# Side-chain swaps in an antibody Fv against a bacterial pyrophosphatase

The antibody covered a mostly helical surface of a bacterial pyrophosphatase, where hydrophobic and aromatic side chains lay between a short loop and a cluster of acidic residues.

Target sequence: MNLKKIQKEIYRNKLEKGFNTKDVYLEFCLTHNELSEAFQAYNKKLPDLGEELADVAIYLLALAEILNIDLEEEILKKVEKNKKRKYKEVNGVLVKTKDI

Starting Fv: VH: EVQLVESGGGLVQPGGSLRLSCAASGFIFRFAFFVWVRQAPGKGLEWVAFILNLGGPTYYADTMKGRFTISRDNSKNTLYLQMNSLRAEDTAVYYCTRYHFYKPARIVWGQGTLVTVSS VL: DIQMTQSPSSLSASVGDRVTITCSASSSVKFIYWYQQKPGKSPKPWIYRTSNLLSGVPSRFSGSGSGTDFTLTISSLQPEDFATYYCQHDDLYTLTFGQGTKVEIK

Backbone model:
């Protein structure tokens, strides 16, 4: 099962359960709330941290589907872009910075 | 442990104003959702107001609109209900509630604070 | 706004009786919640999304229904079930409660 299929399945489940699929502001609020729950699980060393992190990912994937964003595609593009980042040394000479 | 403690209730005359406070602890206040719910003596539950976490859009029951204001101070972990133009029918126990749309196990109610509006 | 109407407003029953409480919505809703409130206490979430029991809720409780008509059933009433039960619906940020059903043990 790939992330694109998981994203579609998450959205389908929201529709079936009658969860919000229209108020984007609410979905961002829910995502922030869930991340804070995951942080609480980490701070308190609770055994459900993995479940809480999964909930955060589920909210992000649902939000991406609502916004018509293929999150798998966006992640792969960003990972590749990050690999191409270069650092320049400064040694008292003007150093040009190039984007790849 | 999660705790919500309401305060600021008391006796007030019709037309008066009162501000209720709800002190929260045991969770990250900034990102939680909150509701005020009231219960008149011997009566059922009535929703009053709702506040979200990000910049706080607020929502009110029609009967409270224009008279009541829900607000939050994230630096003090405190929720407020400003009540103006009070009427006898506003007499109730007011509950502060941490709300969750999908995970009801995360819903927590305070003990309530009594507001009495009478001459 | 959607109105929630509970029936009956109160009832008395004996230990061991089957008790049914109904909640009717003024228009179709996807699911409802049930709360239990004991005298002098704040309400507790009891059943969510129509039929799912919260942790710690005895299995003698059940919820069912769809559309406009929902029920809470206690299969064998116990003395600790003396309470008022509220149905609730939320539409985005608005919450609507039924007027409550008081259950008294004979």

All structures and effects reported here came from a structural model and remain unverified predictions. Residues were numbered sequentially along each chain, not by an antibody convention. Each mutant was built on and compared with the working design, the best one up to that point.

## Heavy R98→P and light K30→A

Together, heavy R98→P and light K30→A were predicted to impair binding severely. R98, in CDR-H3, had grazed target E37, and K30, in CDR-L1, had rested against target G18. The mutant could not be placed reliably on the target. Proline may have distorted the base of CDR-H3, but its effect was not isolated. Both swaps were dropped.

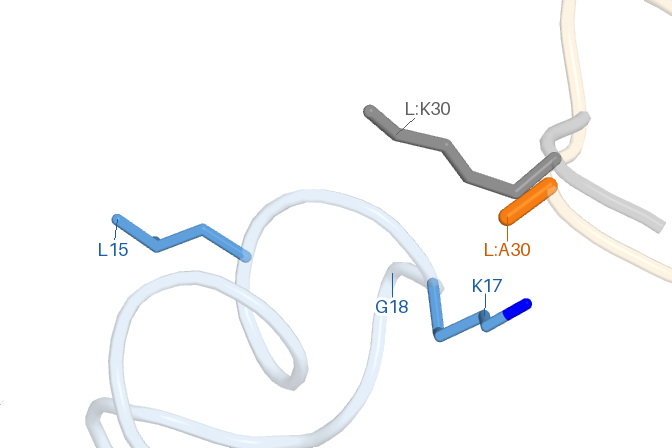
Light K30→A, overlaid on the earlier design's pose, with the old side chain gray, the new one orange and target L15, K17 and G18 blue. Each close-up shows one of several predicted models, with close polar atoms joined by dashes; the text follows the consensus of the predictions, so the two can differ.

## Light F31→D and light D90→Q

Predicted affinity rose with light F31→D and light D90→Q. F31, in CDR-L1, had leaned on target K17, whereas the aspartate made no lasting contact. Position 90, in CDR-L3, had no steady partner before or after. An acid might suit the neighborhood of a lysine, but the contacts did not explain the gain or assign it to either swap. Both entered the working design.

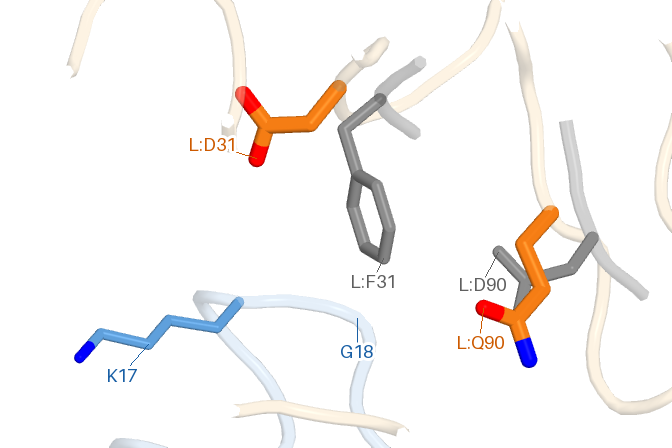
Light F31→D and D90→Q, with target K17 and G18.

## Heavy F31→W

Heavy F31→W, in CDR-H1, left predicted affinity essentially unchanged. Like phenylalanine, tryptophan lay against target H32 and S36 and hydrogen-bonded through its backbone to target N33. The site appeared to accept a larger ring without rewarding it, and phenylalanine was retained.

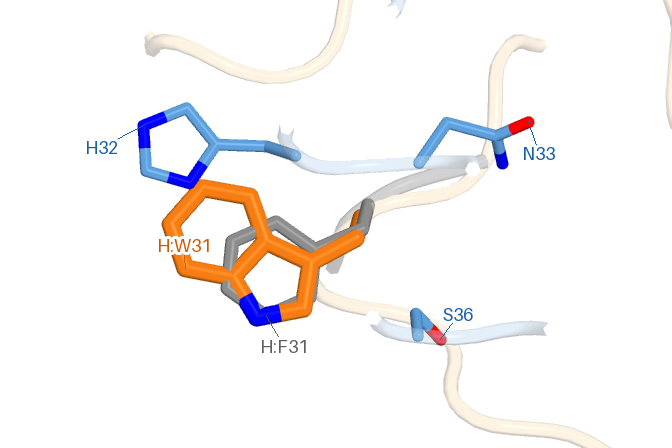
Heavy F31→W beside target H32, N33 and S36.

## Heavy Y102→F

Heavy Y102→F was predicted to destabilize the complex. Both rings at this CDR-H3 position nestled against target F19, L30 and Y59, but only tyrosine hydrogen-bonded to the backbone of target N20. Since the swap removed just the hydroxyl, that polar anchor probably accounted for the difference. Tyrosine stayed.

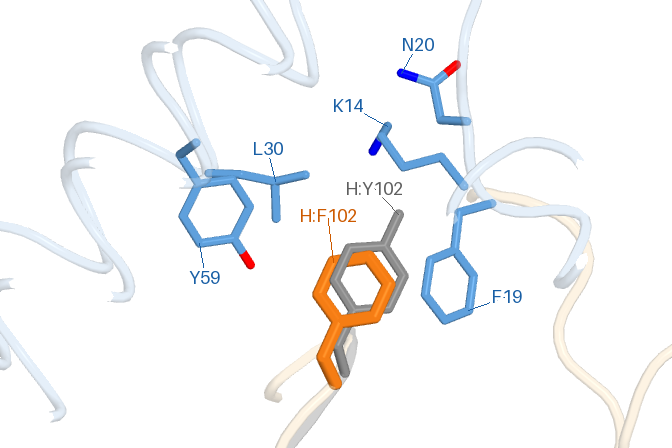
Heavy Y102→F among target K14, F19, N20, L30 and Y59.

## Light K30→I

Light K30→I had no appreciable effect on predicted binding. In the working design, the lysine hydrogen-bonded to the backbone of target E16 and touched target K17. Isoleucine kept only the K17 contact, suggesting that neither the charge nor the bond was essential. The swap was not adopted.

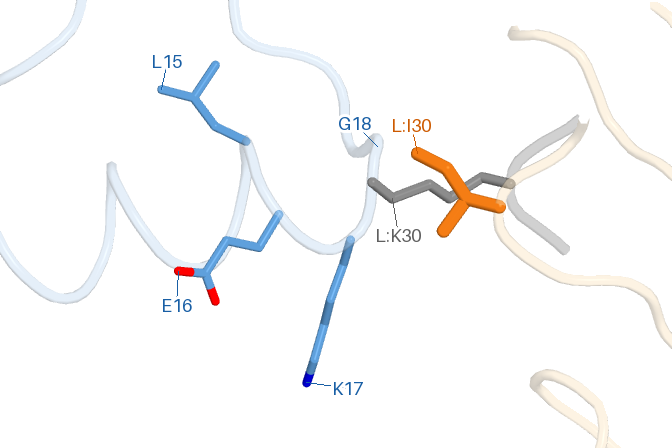
Light K30→I near target L15, E16, K17 and G18.

## Heavy I107→T and light Q90→Y

With heavy I107→T and light Q90→Y, predicted affinity fell. Neither position, in CDR-H3 and CDR-L3 respectively, made steady contact with the target before or after. However, the backbone bond from heavy F31 to target N33 disappeared. The cost was presumably indirect, perhaps through altered support for the loops, and the pair was discarded.

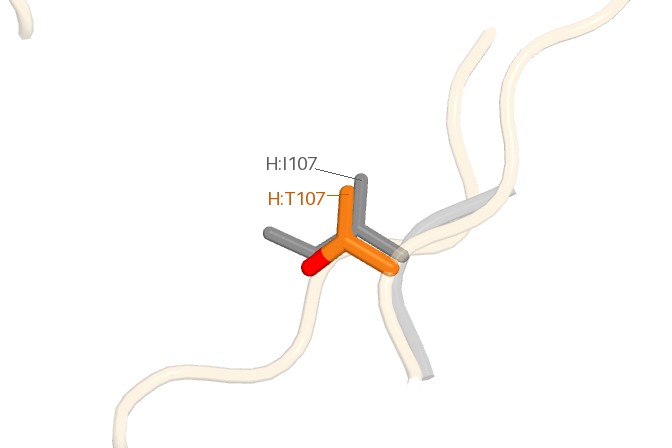
Heavy I107→T, with no target residue near enough to be drawn.

## Heavy G26→H and heavy I28→L

The CDR-H1 swaps heavy G26→H and heavy I28→L were predicted to leave the complex about as stable as before. Histidine, like glycine, only brushed target Q40 and K44, while leucine covered target S36, F39 and Q40 as isoleucine had. That patch seemed to accept either aliphatic shape. Heavy K103 gained a salt bridge to target E37, but the working design stood.

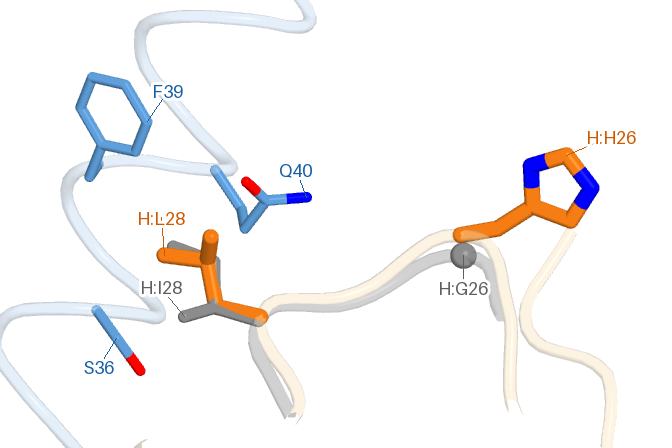
Heavy I28→L and G26→H, with target S36, F39 and Q40.

## Heavy F33→P and heavy H100→M

Predicted affinity fell sharply when heavy F33→P was combined with heavy H100→M. F33, in CDR-H1, had covered target C29, L30 and N33, whereas proline hardly reached N33. In CDR-H3, methionine replaced the histidine's hydrogen bond to target E37 with glancing contacts. Heavy I28 also lost target S36 and Q40, and heavy F31 lost its backbone bond. The disruption thus seemed to spread along CDR-H1, though neither swap could be singled out. Neither was kept.

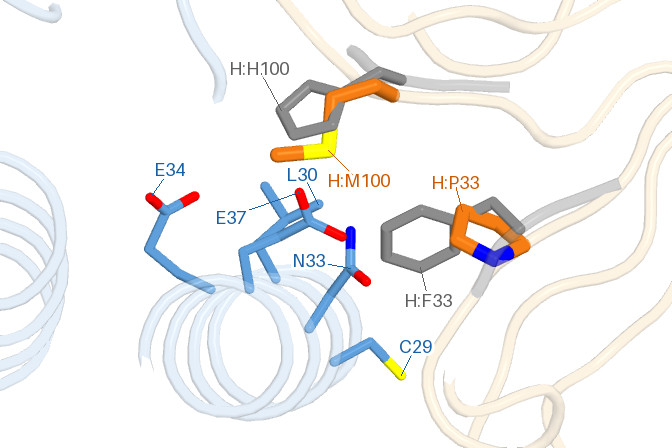
Heavy H100→M and F33→P facing target C29, L30, N33, E34 and E37.

## Heavy P57→K

Heavy P57→K, in CDR-H2, was predicted to improve binding. Lysine lay against target Y25, as proline had, and formed no salt bridge. The backbone hydrogen bond to Y25 moved from heavy L54 to heavy G55, and L54 gained contact with target F28. Removing the rigid proline may have let the loop settle more favorably, while the lysine's methylene chain still covered the ring. This mutant became the working design.

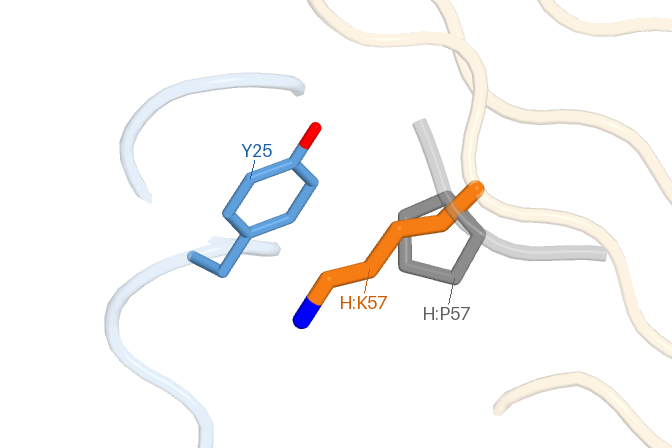
Heavy P57→K against target Y25.

## Heavy F27→V and heavy L54→I

Predicted affinity held steady with heavy F27→V and heavy L54→I. Position 27, in CDR-H1, only skimmed target Q40 with either side chain. In CDR-H2, isoleucine preserved leucine's contacts with target C29 and H32, lost target F28 and gained a backbone bond to target Y25. These changes may have balanced out, and the swaps were not carried forward.

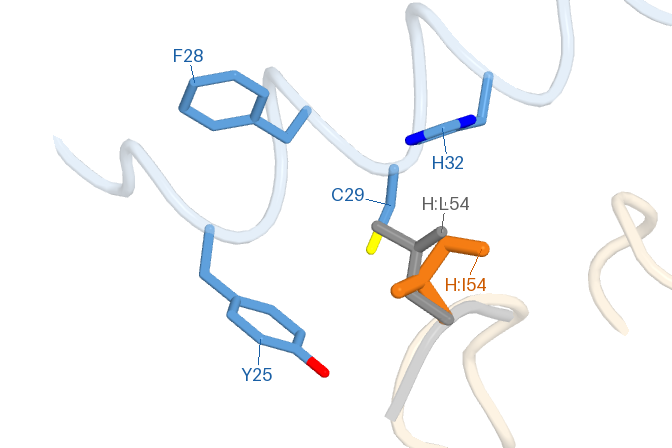
Heavy L54→I with target Y25, F28, C29 and H32.

## Heavy F33→S

On its own, heavy F33→S was predicted to impair binding. Serine retained none of the ring's contacts with target C29, L30 and N33. Heavy Y102 gained a hydrogen bond to target E27, but heavy H100, K103 and R106 lost their links to target E37, E52 and D48, respectively. The ring probably both covered the helix and helped position CDR-H3, so it remained.

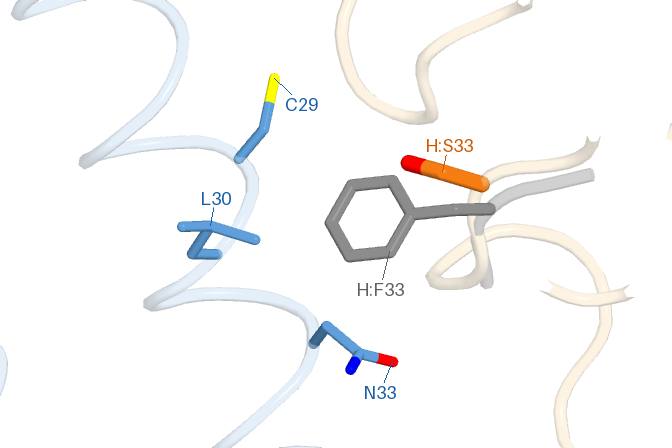
Heavy F33→S opposite target C29, L30 and N33.

## Heavy F33→N and heavy R106→H

Heavy F33→N paired with heavy R106→H was predicted to destabilize the complex. Asparagine gave up the ring's contacts and made only marginal contact with target L30. In CDR-H3, R106 had formed salt bridges with target E37, D48 and E52, whereas the shorter, largely neutral histidine managed only a hydrogen bond to E37. Both losses were plausible causes, but the arginine's share was not isolated. The pair was set aside.

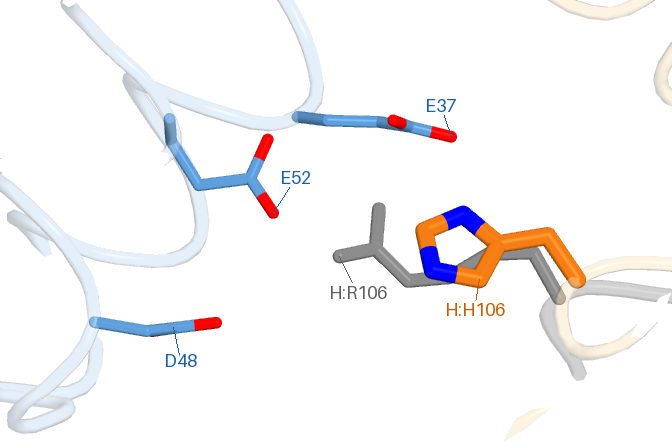
Heavy R106→H near target E37, D48 and E52.

## Heavy G56→R and light Y93→N

Combining heavy G56→R with light Y93→N lowered predicted affinity. Arginine, in CDR-H2, stayed at the fringe of target Y25, as glycine had. In CDR-L3, Y93 had hydrogen-bonded to target D23 and rested on target L26, and asparagine did neither. Heavy R106 also lost its salt bridge to target D48. The contributions could not be separated, and neither swap was retained.

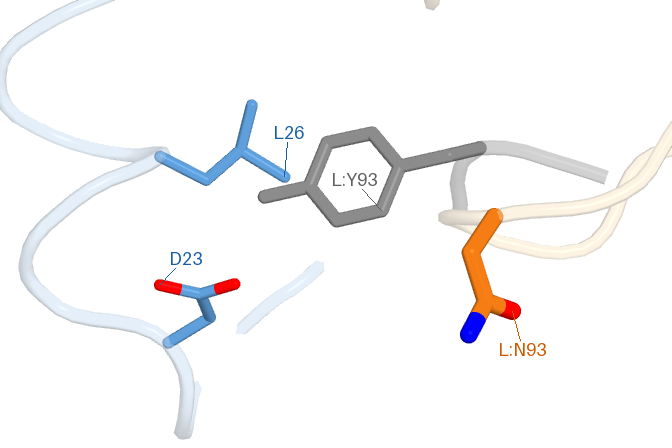
Light Y93→N with target D23 and L26.

## Light Y93→K

Light Y93→K made little difference to predicted binding. Lysine also gave up target D23 and L26, and CDR-H3 lost contacts with target L30, E37 and Y59, while heavy L52 picked up L26. The contacts did not readily explain this tolerance. Losing the tyrosine was therefore unlikely to account for the previous mutant's decline alone, leaving heavy G56→R or the asparagine itself as candidates. Tyrosine was kept.

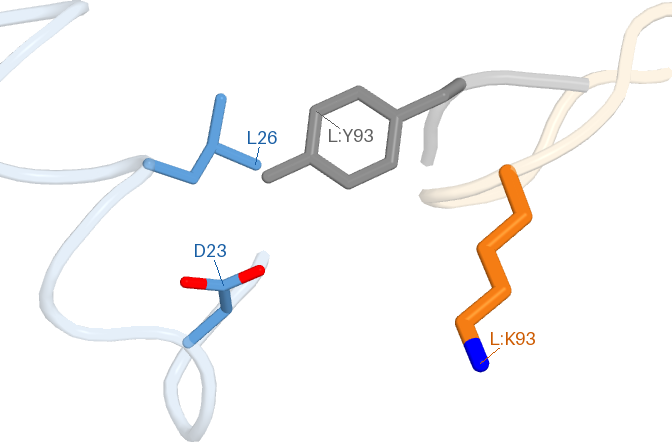
Light Y93→K with target D23 and L26.

## Heavy L54→S and light K30→N

Predicted affinity declined with heavy L54→S and light K30→N. Serine touched and hydrogen-bonded to target Y25 but abandoned target F28, C29 and H32. Asparagine bonded to the backbone of target K17, replacing the lysine's contacts with target E16, K17 and G18. Isoleucine had been tolerated at both positions, so lost nonpolar surface at either could have contributed. Both swaps were dropped.

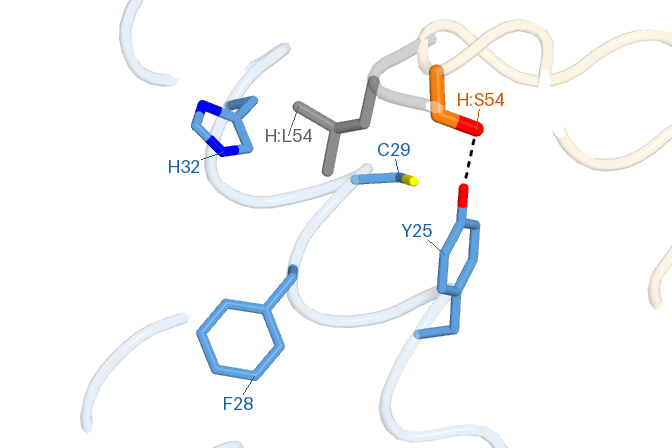
Heavy L54→S with target Y25, F28, C29 and H32.

## The final design

The best design carried light F31→D, light D90→Q and heavy P57→K. It was predicted to bind far better than the starting Fv, with moderate confidence in the modelled interface.

Final Fv: VH: EVQLVESGGGLVQPGGSLRLSCAASGFIFRFAFFVWVRQAPGKGLEWVAFILNLGGKTYYADTMKGRFTISRDNSKNTLYLQMNSLRAEDTAVYYCTRYHFYKPARIVWGQGTLVTVSS VL: DIQMTQSPSSLSASVGDRVTITCSASSSVKDIYWYQQKPGKSPKPWIYRTSNLLSGVPSRFSGSGSGTDFTLTISSLQPEDFATYYCQHQDLYTLTFGQGTKVEIK

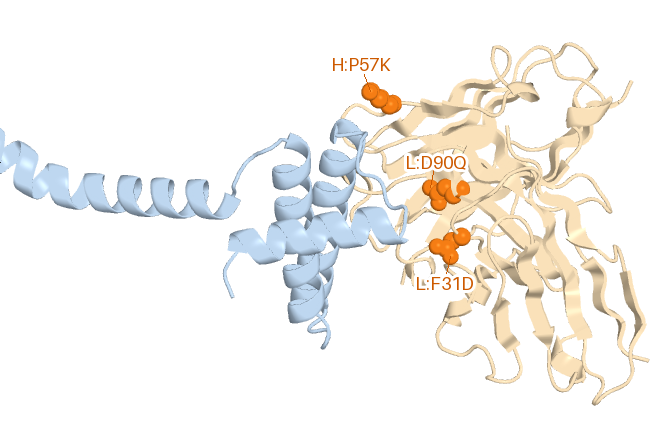
The final complex, with the target pale blue, the binder pale orange and side chains differing from the start as orange spheres.

## What the predictions favor on this target

The clearest preferences were for phenylalanine at heavy 33, over target C29, L30 and N33, and tyrosine at heavy 102, with its ring against target F19, L30 and Y59 and its hydroxyl available to the N20 backbone. Around them, the models accommodated aliphatic side chains at heavy 28 and 54 and an aromatic one at heavy 31. Heavy H100, K103 and R106 complemented the target's acidic cluster of E34, E37, D48, E52 and D55, although none was swapped alone.

At the margins, the predictions favored lysine over proline at heavy 57, beside target Y25, and light D31 and Q90 as a pair. Light 30 and 93 each tolerated a chemically different side chain.

The predictions argued against small or polar replacements at heavy 33 and against removing the hydroxyl of heavy Y102. Paired swaps gave less certain warnings against proline at heavy 98, serine at heavy 54, loss of charge at heavy 106, and the assumption that positions without target contacts can be changed freely.